Biochemist: The target is a polymerase nucleotidyl transferase domain-containing protein from the Bacteroidota/Chlorobiota group.

Target sequence: MTKTDVIDRIRAHEADLRQLGLRSLMLFGSMARGTATPASDVDFLYEFEENEATLEHFLELKALLETLLGCSVDLVSNRYASPHFRRSIRGQLERVL

Starting nanobody, numbered sequentially along the chain: EVQLVESGGGLVQAGGSLGLSCSASGLTSSIKLSGWYRQAPGKQREFVARILDGVGTRYADTVKGRFTISRDNAKNTVYLQMNSLKPEDTAVYYCSSLTSDLNTYWGQGTLVTVSS

Folding the sequences together gives this model.
């Protein structure tokens, strides 16, 4: 599964993802860098719209993405990511939504 | 060849009900995600409802309490029961299915017209 495959599958279901209150979704990590293996998780930086950041929406976002991609997904909050973490992924972010 | 075929569309008066179905044929793997979307003329396709295996159902706010999605796995058929219909529900309704082999399929759509 390539970076392009990941992006295309997610965009095909954008309306469902937006219904959860998702504002943005960015790809990072090994998939974004082109170094992913079949065992790799797919890493996303996400942000919900104001008042949509609930545990229910987070869990559904994770489950929906894992269903669309057929693999484990790691989600990091853009709102709560540390400055150190943000520096570590600078330059590898790819906008999905 | 996998095909999704919607049926049940038509003309209905405001306040009425209509049941849509979406029959899947040619499946070689199980359905994991089933959904209904709609598109009114000149507007973007919008989410209506979905069933996600292991999670449950979700509905657009504009249809909650009026529409019900269900699935009959034995018939590989997804349904959308639409009650208390309003003119703003007028659209072409599309079903979608994502299978366990990670393929997404779309139907050709069925027109629903709600007159006042």
């Amino acid at each position: 599964m390539t970076k392009t495959d990941v992006i295309d599958r997610i965009r095909a279901h954008e309306a469902d993802l937006r219904q959860l209150g998702l504002r943005s979704l960015m790809l990072f990590g090994s998939m974004a860098r082109g170094t992913a293996t079949p065992a790799s998780d797919v890493d996303f930086l996400y942000e919900f719209e104001e008042n949509e950041a609930t545990l229910e929406h987070f869990l559904e976002l994770k489950a929906l993405l894992e269903t669309l991609l057929g693999c484990s997904v790691d989600l990091v909050s853009n709102r709560y990511a540390s400055p150190h973490f943000r520096r570590s992924i600078r330059g590898q972010l790819e906008r999905v939504l | 060849e996998v095909q999704l075929v919607e049926s049940g569309g038509g003309l209905v008066q405001a306040g009425g009900s209509l049941g849509l179905s979406c029959s899947a044929s040619g499946l070689t793997s199980s359905i994991k995600l089933s959904g209904w979307y709609r598109q009114a003329p000149g507007k973007q396709r919008e989410f209506v409802a979905r069933i996600l295996d292991g999670v449950g159902t979700r509905y657009a706010d504009t249809v909650k309490g009026r529409f019900t999605i269900s699935r009959d796995n034995a018939k590989n058929t997804v349904y959308l029961q639409m009650n208390s219909l309003k003119p703003e529900d007028t659209a072409v309704y599309y079903c979608s299915s994502l299978t366990s082999d990670l393929n997404t399929y779309w139907g050709q759509g069925t027109l629903v017209t709600v007159s006042s």

Structural biologist: All the structures and outcomes here come from computation, with none measured by experiment.

Biochemist: In the first round, is binding gained or reduced with alanine in place of the nanobody's Val55?

Structural biologist: Sharply reduced, by prediction. Val55, in CDR2, rests against Glu60 on a target helix. With alanine no reliable binding arrangement emerges, so the two lost methyl groups may help seat this loop.

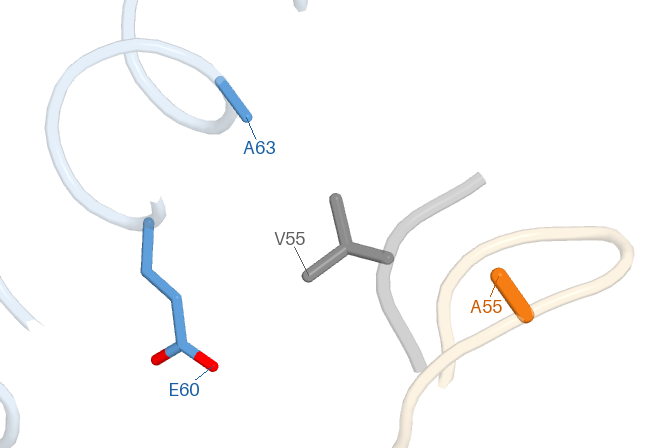
Alanine in place of Val55, overlaid on the earlier pose near target Glu60 and Ala63, with the old side chain gray, the new one orange and target residues blue. The close-ups each come from a single predicted structure, whose polar contacts are dashed; the text goes by what most predictions agree on, which may be fewer bonds.

Biochemist: Does the binder attach better with isoleucine in place of Leu98?

Structural biologist: No, it is predicted to attach far less well. Leu98, in CDR3, makes a hydrophobic contact with the target's Leu68, and the variant has no dependable pose. Isoleucine is equally greasy but branches nearer the backbone, so shape is the likely problem.

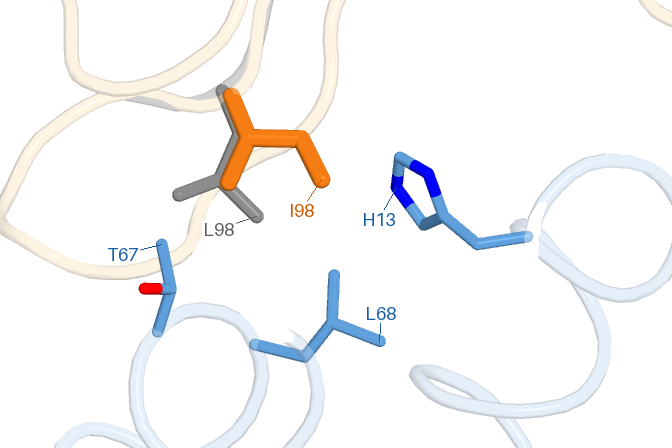
Isoleucine in place of Leu98, overlaid on the earlier pose near target His13, Thr67 and Leu68.

Biochemist: Is isoleucine in place of Tyr59 likely to harm binding?

Structural biologist: No, it is predicted to be neutral. This CDR2 tyrosine hydrogen-bonds to the target's Gln19 through its backbone. Isoleucine only grazes Gln19, which suggests that neither the ring nor that bond is essential. The starting sequence remains the working design.

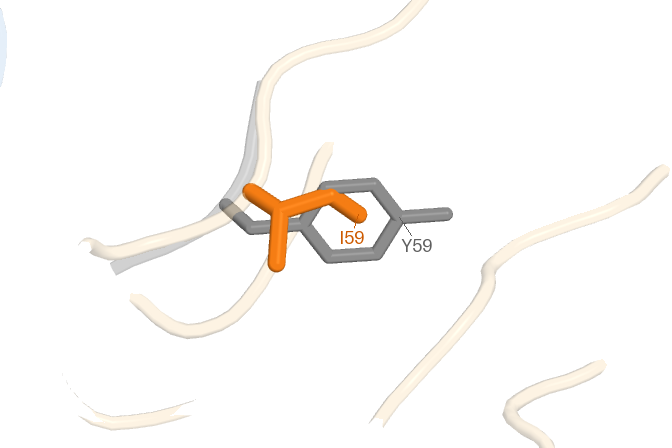
Isoleucine in place of Tyr59, with no target residue close enough to be drawn.

Biochemist: Do we gain or lose binding with lysine in place of Arg50?

Structural biologist: We lose a great deal in the prediction. Arg50, in CDR2, lies against the target's Asp16 and forms salt bridges with both Asp16 and Glu60. Lysine keeps the charge but yields no credible complex. Spanning two carboxylates probably takes arginine's longer reach and broad guanidinium group.

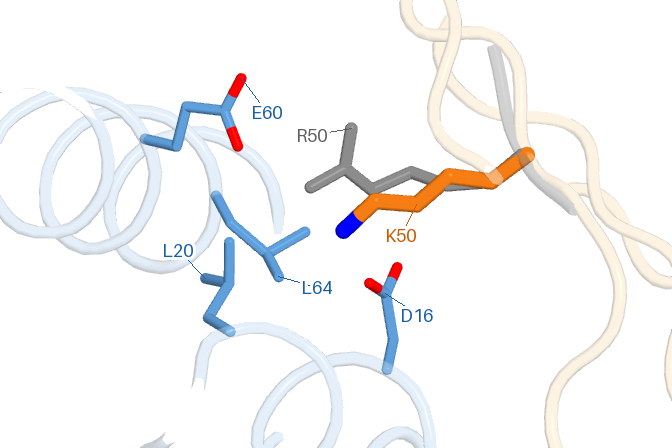
Lysine in place of Arg50, overlaid on the earlier pose near target Asp16, Leu20, Glu60 and Leu64.

Biochemist: Can you say whether the binder attaches better with phenylalanine in place of Tyr59?

Structural biologist: No, it is expected to attach about as before. The backbone hydrogen bond to the target's Gln19 survives, and the missing hydroxyl appears to contribute little.

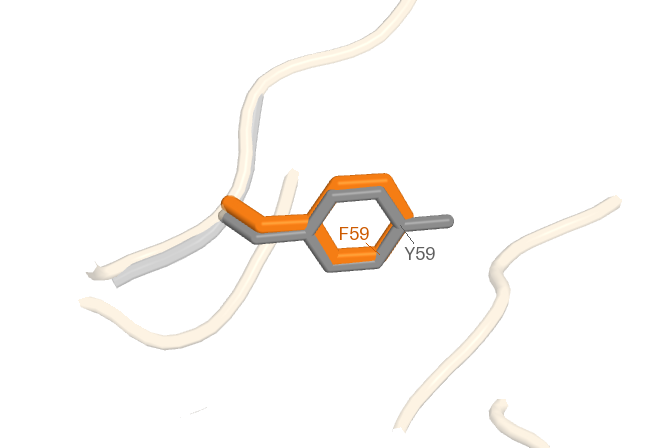
Phenylalanine in place of Tyr59, with no target residue close enough to be drawn.

Biochemist: Would histidine in place of Leu102 be harmful?

Structural biologist: No, likely neutral for predicted binding. Leu102, in CDR3, touches the target's Arg9 and Leu69, both in helices, and Gly70 in a loop. Histidine keeps only the Arg9 contact, so the other two seem dispensable here.

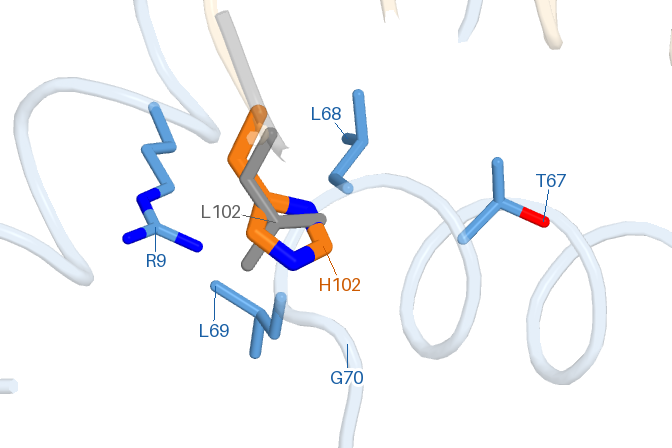
Histidine in place of Leu102, near target Arg9, Thr67, Leu68, Leu69 and Gly70.

Biochemist: Is binding gained or reduced with asparagine in place of Leu102?

Structural biologist: Reduced, according to the model. Where leucine sits firmly against the target's Arg9, Leu69 and Gly70, asparagine merely brushes them and Thr67. Its short, polar side chain may offer too little surface to rest on any of them.

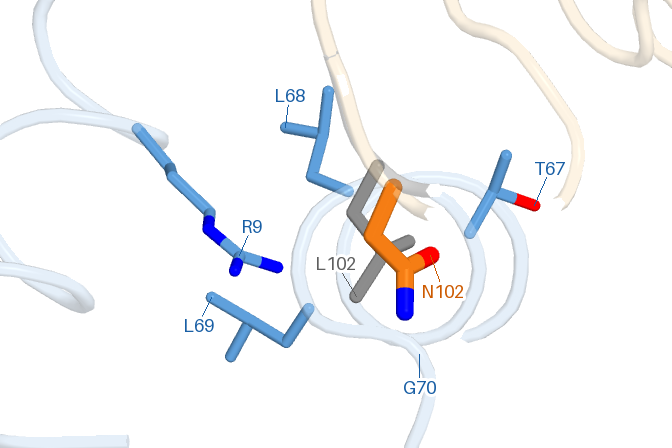
Asparagine in place of Leu102, near target Arg9, Thr67, Leu68, Leu69 and Gly70.

Biochemist: And with glutamate in place of Leu102, does it attach better?

Structural biologist: No, predicted attachment is about the same. Glutamate preserves leucine's contacts with the target's Arg9, Leu69 and Gly70, though it forms no salt bridge with the arginine. I infer that some snug contact matters more here than hydrophobicity. The working design keeps leucine.

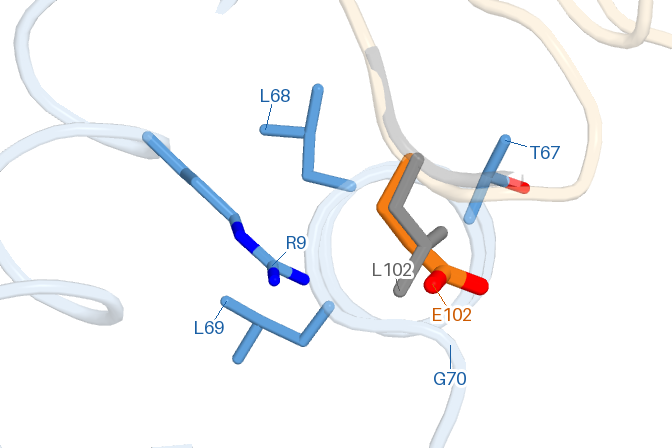
Glutamate in place of Leu102, near target Arg9, Thr67, Leu68, Leu69 and Gly70.

Biochemist: Is lysine in place of Arg58 likely to hurt binding?

Structural biologist: Yes, the predicted harm is severe. Arg58, in CDR2, lies along the target's Gln19 and Leu20 and makes salt bridges with its Glu56 and Glu60. The lysine variant cannot be placed with confidence, so positive charge alone seems insufficient here too.

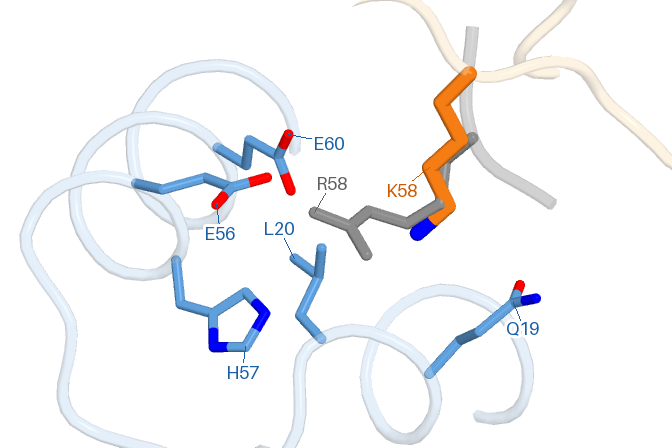
Lysine in place of Arg58, near target Gln19, Leu20, Glu56, His57 and Glu60.

Biochemist: Is binding gained or reduced with tyrosine in place of Arg50?

Structural biologist: Greatly reduced in the prediction, with no trustworthy pose. Tyrosine is large and can donate a hydrogen bond, but a neutral ring cannot reproduce the salt bridges to the target's Asp16 and Glu60.

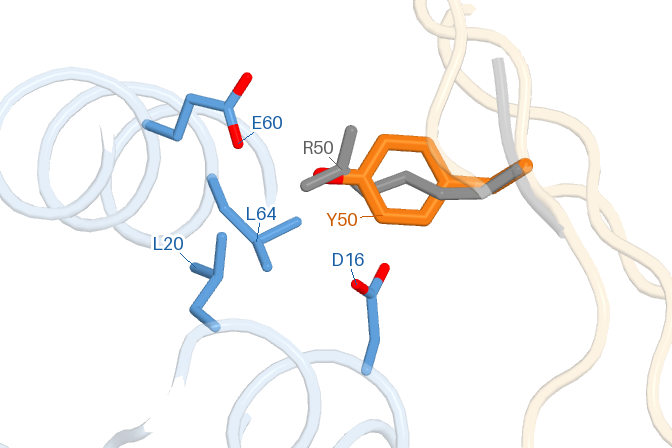
Tyrosine in place of Arg50, overlaid on the earlier pose near target Asp16, Leu20, Glu60 and Leu64.

Biochemist: Does histidine in place of Val55 make the binder attach better?

Structural biologist: No, it is modelled to attach much less well. Valine's contact with the target's Glu60 gives way to an uncertain placement of the whole nanobody. With both a smaller and a larger residue faring badly, this spot may need a close fit in size.

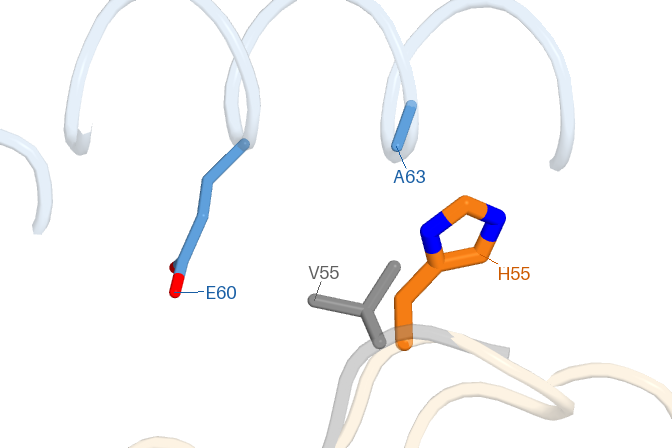
Histidine in place of Val55, near target Glu60 and Ala63.

Biochemist: Is proline in place of Arg58 likely to be harmful?

Structural biologist: Yes, very harmful by prediction, and no convincing complex forms. Proline has neither the charge to pair with the target's Glu56 and Glu60 nor the length to lie along Gln19 and Leu20. It may also distort the nanobody's backbone.

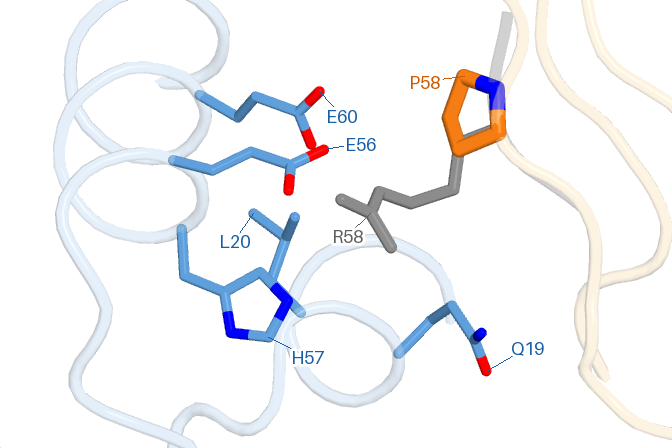
Proline in place of Arg58, overlaid on the earlier pose near target Gln19, Leu20, Glu56, His57 and Glu60.

Biochemist: Do we gain or lose with arginine in place of Asn103?

Structural biologist: We lose predicted binding. Neither residue makes a steady target contact from this CDR3 position, yet the nanobody's Arg50 loses its salt bridge to the target's Glu60. That may account for the drop, though the contacts don't show how the effect travels.

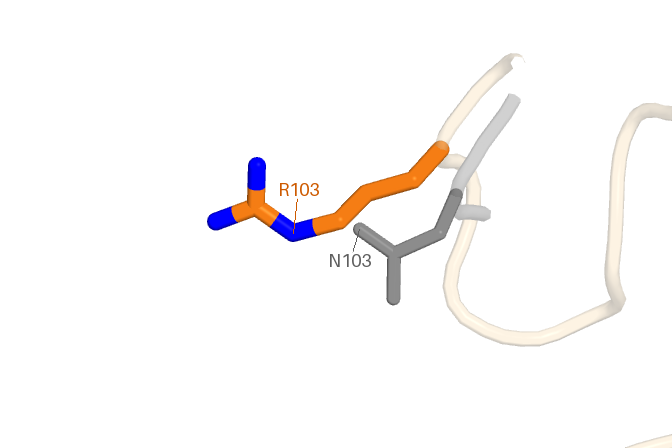
Arginine in place of Asn103, with no target residue close enough to be drawn.

Biochemist: Does the binder attach better with glutamine in place of Arg50?

Structural biologist: No, far less well in the model, which finds no secure pose. Glutamine is polar, but shorter and uncharged. Taken with lysine and tyrosine, it suggests that the target's Asp16 and Glu60 call for arginine's charge and geometry together.

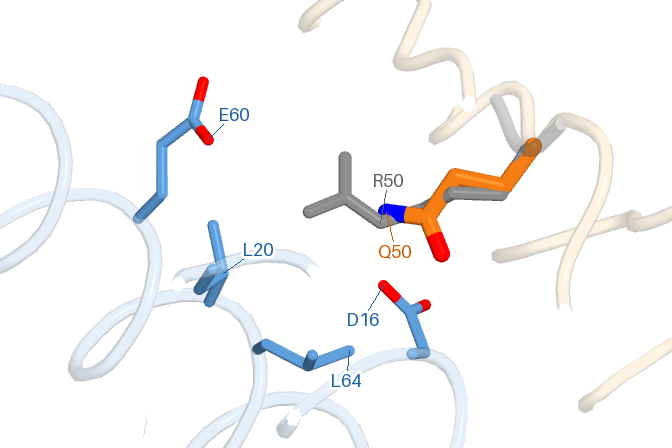
Glutamine in place of Arg50, overlaid on the earlier pose near target Asp16, Leu20, Glu60 and Leu64.

Biochemist: Is glutamate in place of Thr104 likely to harm binding?

Structural biologist: No, it is predicted to be beneficial. Thr104, in CDR3, hydrogen-bonds to His13 on a target helix. The longer glutamate keeps a hydrogen bond and also lies against that histidine. Elsewhere, the nanobody's Arg50 settles against the target's Glu60, and its framework Asp61 gains a hydrogen bond to the target's Gln19. The nanobody's Tyr37 and Leu102 lose their packing against the target's Ala15 and Arg9, respectively. The benefit may therefore come partly from a small shift of the whole interface. This variant becomes the working design.

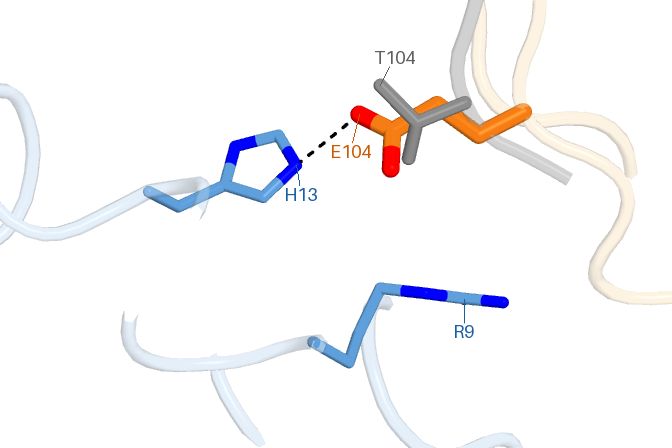
Glutamate in place of Thr104, near target Arg9 and His13.

Biochemist: With Glu104 carried forward, is binding gained or reduced by lysine in place of Arg50?

Structural biologist: Again heavily reduced, by prediction. Arg50 now both lies against and forms salt bridges with the target's Asp16 and Glu60, while lysine leaves the pose unresolved. Glu104 apparently cannot make up for the missing arginine.

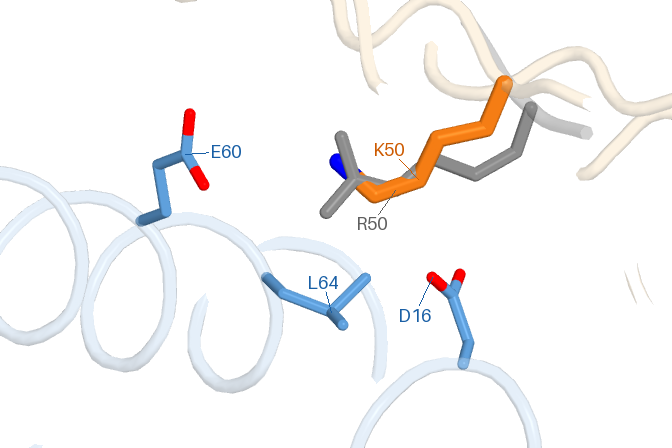
Lysine in place of Arg50 in the Glu104 design, near target Asp16, Glu60 and Leu64.

Biochemist: Does that working design attach better with alanine in place of Val55?

Structural biologist: No, it is expected to attach less well, though the drop is milder than in the first round. Alanine loses valine's contact with the target's Glu60. The nanobody's Arg50 also loses its packing and salt bridge there, and its Asp61 lets go of the target's Gln19. A new hydrogen bond from the nanobody's Arg58 to the target's His57 does not appear to compensate. Valine may help hold Glu60 where Arg50 can reach it, and it stays in the working design.

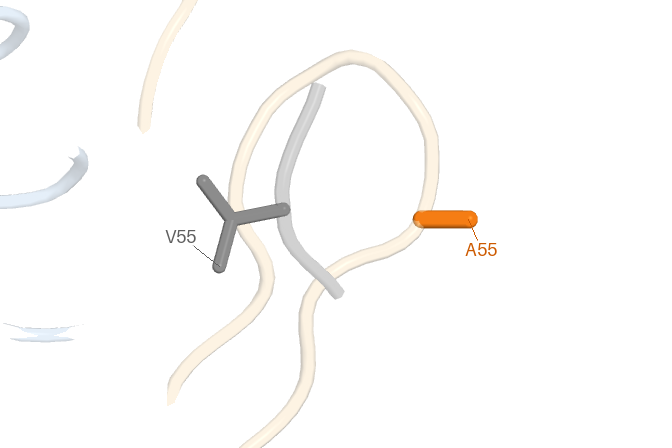
Alanine in place of Val55, with the old binder overlaid on the new pose and no target residue close enough to be drawn.

Biochemist: Is tyrosine in place of Leu98 likely to be harmful?

Structural biologist: No, the prediction is that it helps. In the working design, Leu98 rests on the target's Thr67 and Leu68. Tyrosine keeps both contacts and adds hydrogen bonds to the target's Arg9 and the backbone of Leu68. The nanobody's Leu33 comes away from the target's Leu64, and its Glu104 stops packing against the target's His13 but keeps the hydrogen bond. Unlike isoleucine, tyrosine does not branch next to the backbone, and its ring probably preserves the packing while carrying a hydroxyl out to polar partners. This replacement is kept.

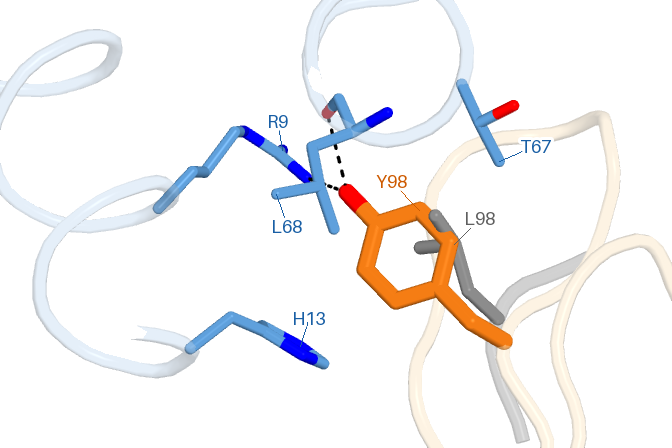
Tyrosine in place of Leu98, near target Arg9, His13, Thr67 and Leu68.

Biochemist: Which design is best overall?

Structural biologist: The one with glutamate in place of Thr104 and tyrosine in place of Leu98. It is predicted to bind far better than the start, and its interface is modelled with confidence.

Final sequence: EVQLVESGGGLVQAGGSLGLSCSASGLTSSIKLSGWYRQAPGKQREFVARILDGVGTRYADTVKGRFTISRDNAKNTVYLQMNSLKPEDTAVYYCSSYTSDLNEYWGQGTLVTVSS

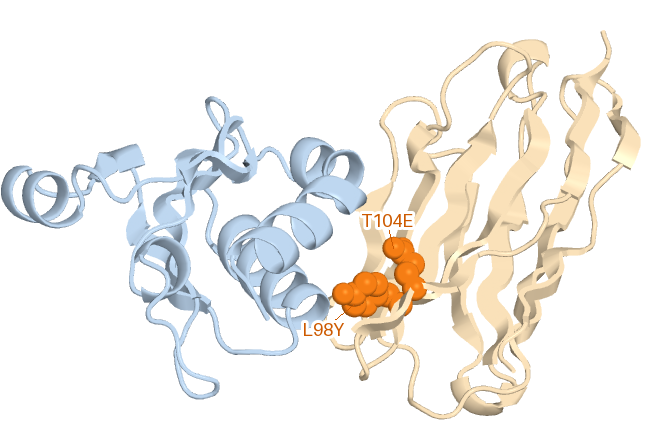
The whole final complex, with the target pale blue, the binder pale orange and the side chains that differ from the start as orange spheres.

Biochemist: So what does this target want from a binder?

Structural biologist: The predictions favor a largely helical site with an acidic patch, met by two arginines from CDR2. The binder's Arg50 bridges the target's Asp16 and Glu60, and its Arg58 pairs with Glu60 while lying along Gln19 and Leu20. Beside them, position 55 does best with a compact valine against the target's Glu60. The binder's Phe47 covers the target's Ala15, Asp16 and Gln19, and its Leu52 covers Ala63, Leu64 and Thr67, though neither is varied here.

In CDR3, the predictions favor side chains that both pack and hydrogen-bond: tyrosine at 98 for the target's Arg9, Thr67 and Leu68, and glutamate at 104 for its His13. There is more freedom at binder position 102, where leucine, histidine and glutamate fare alike, and at 59, which accepts tyrosine, phenylalanine or isoleucine.

They argue against replacing either arginine, even with lysine, and against alanine or histidine at 55, isoleucine at 98, asparagine at 102 and arginine at 103. Against this target, a chemically conservative replacement can still cost a great deal of predicted binding.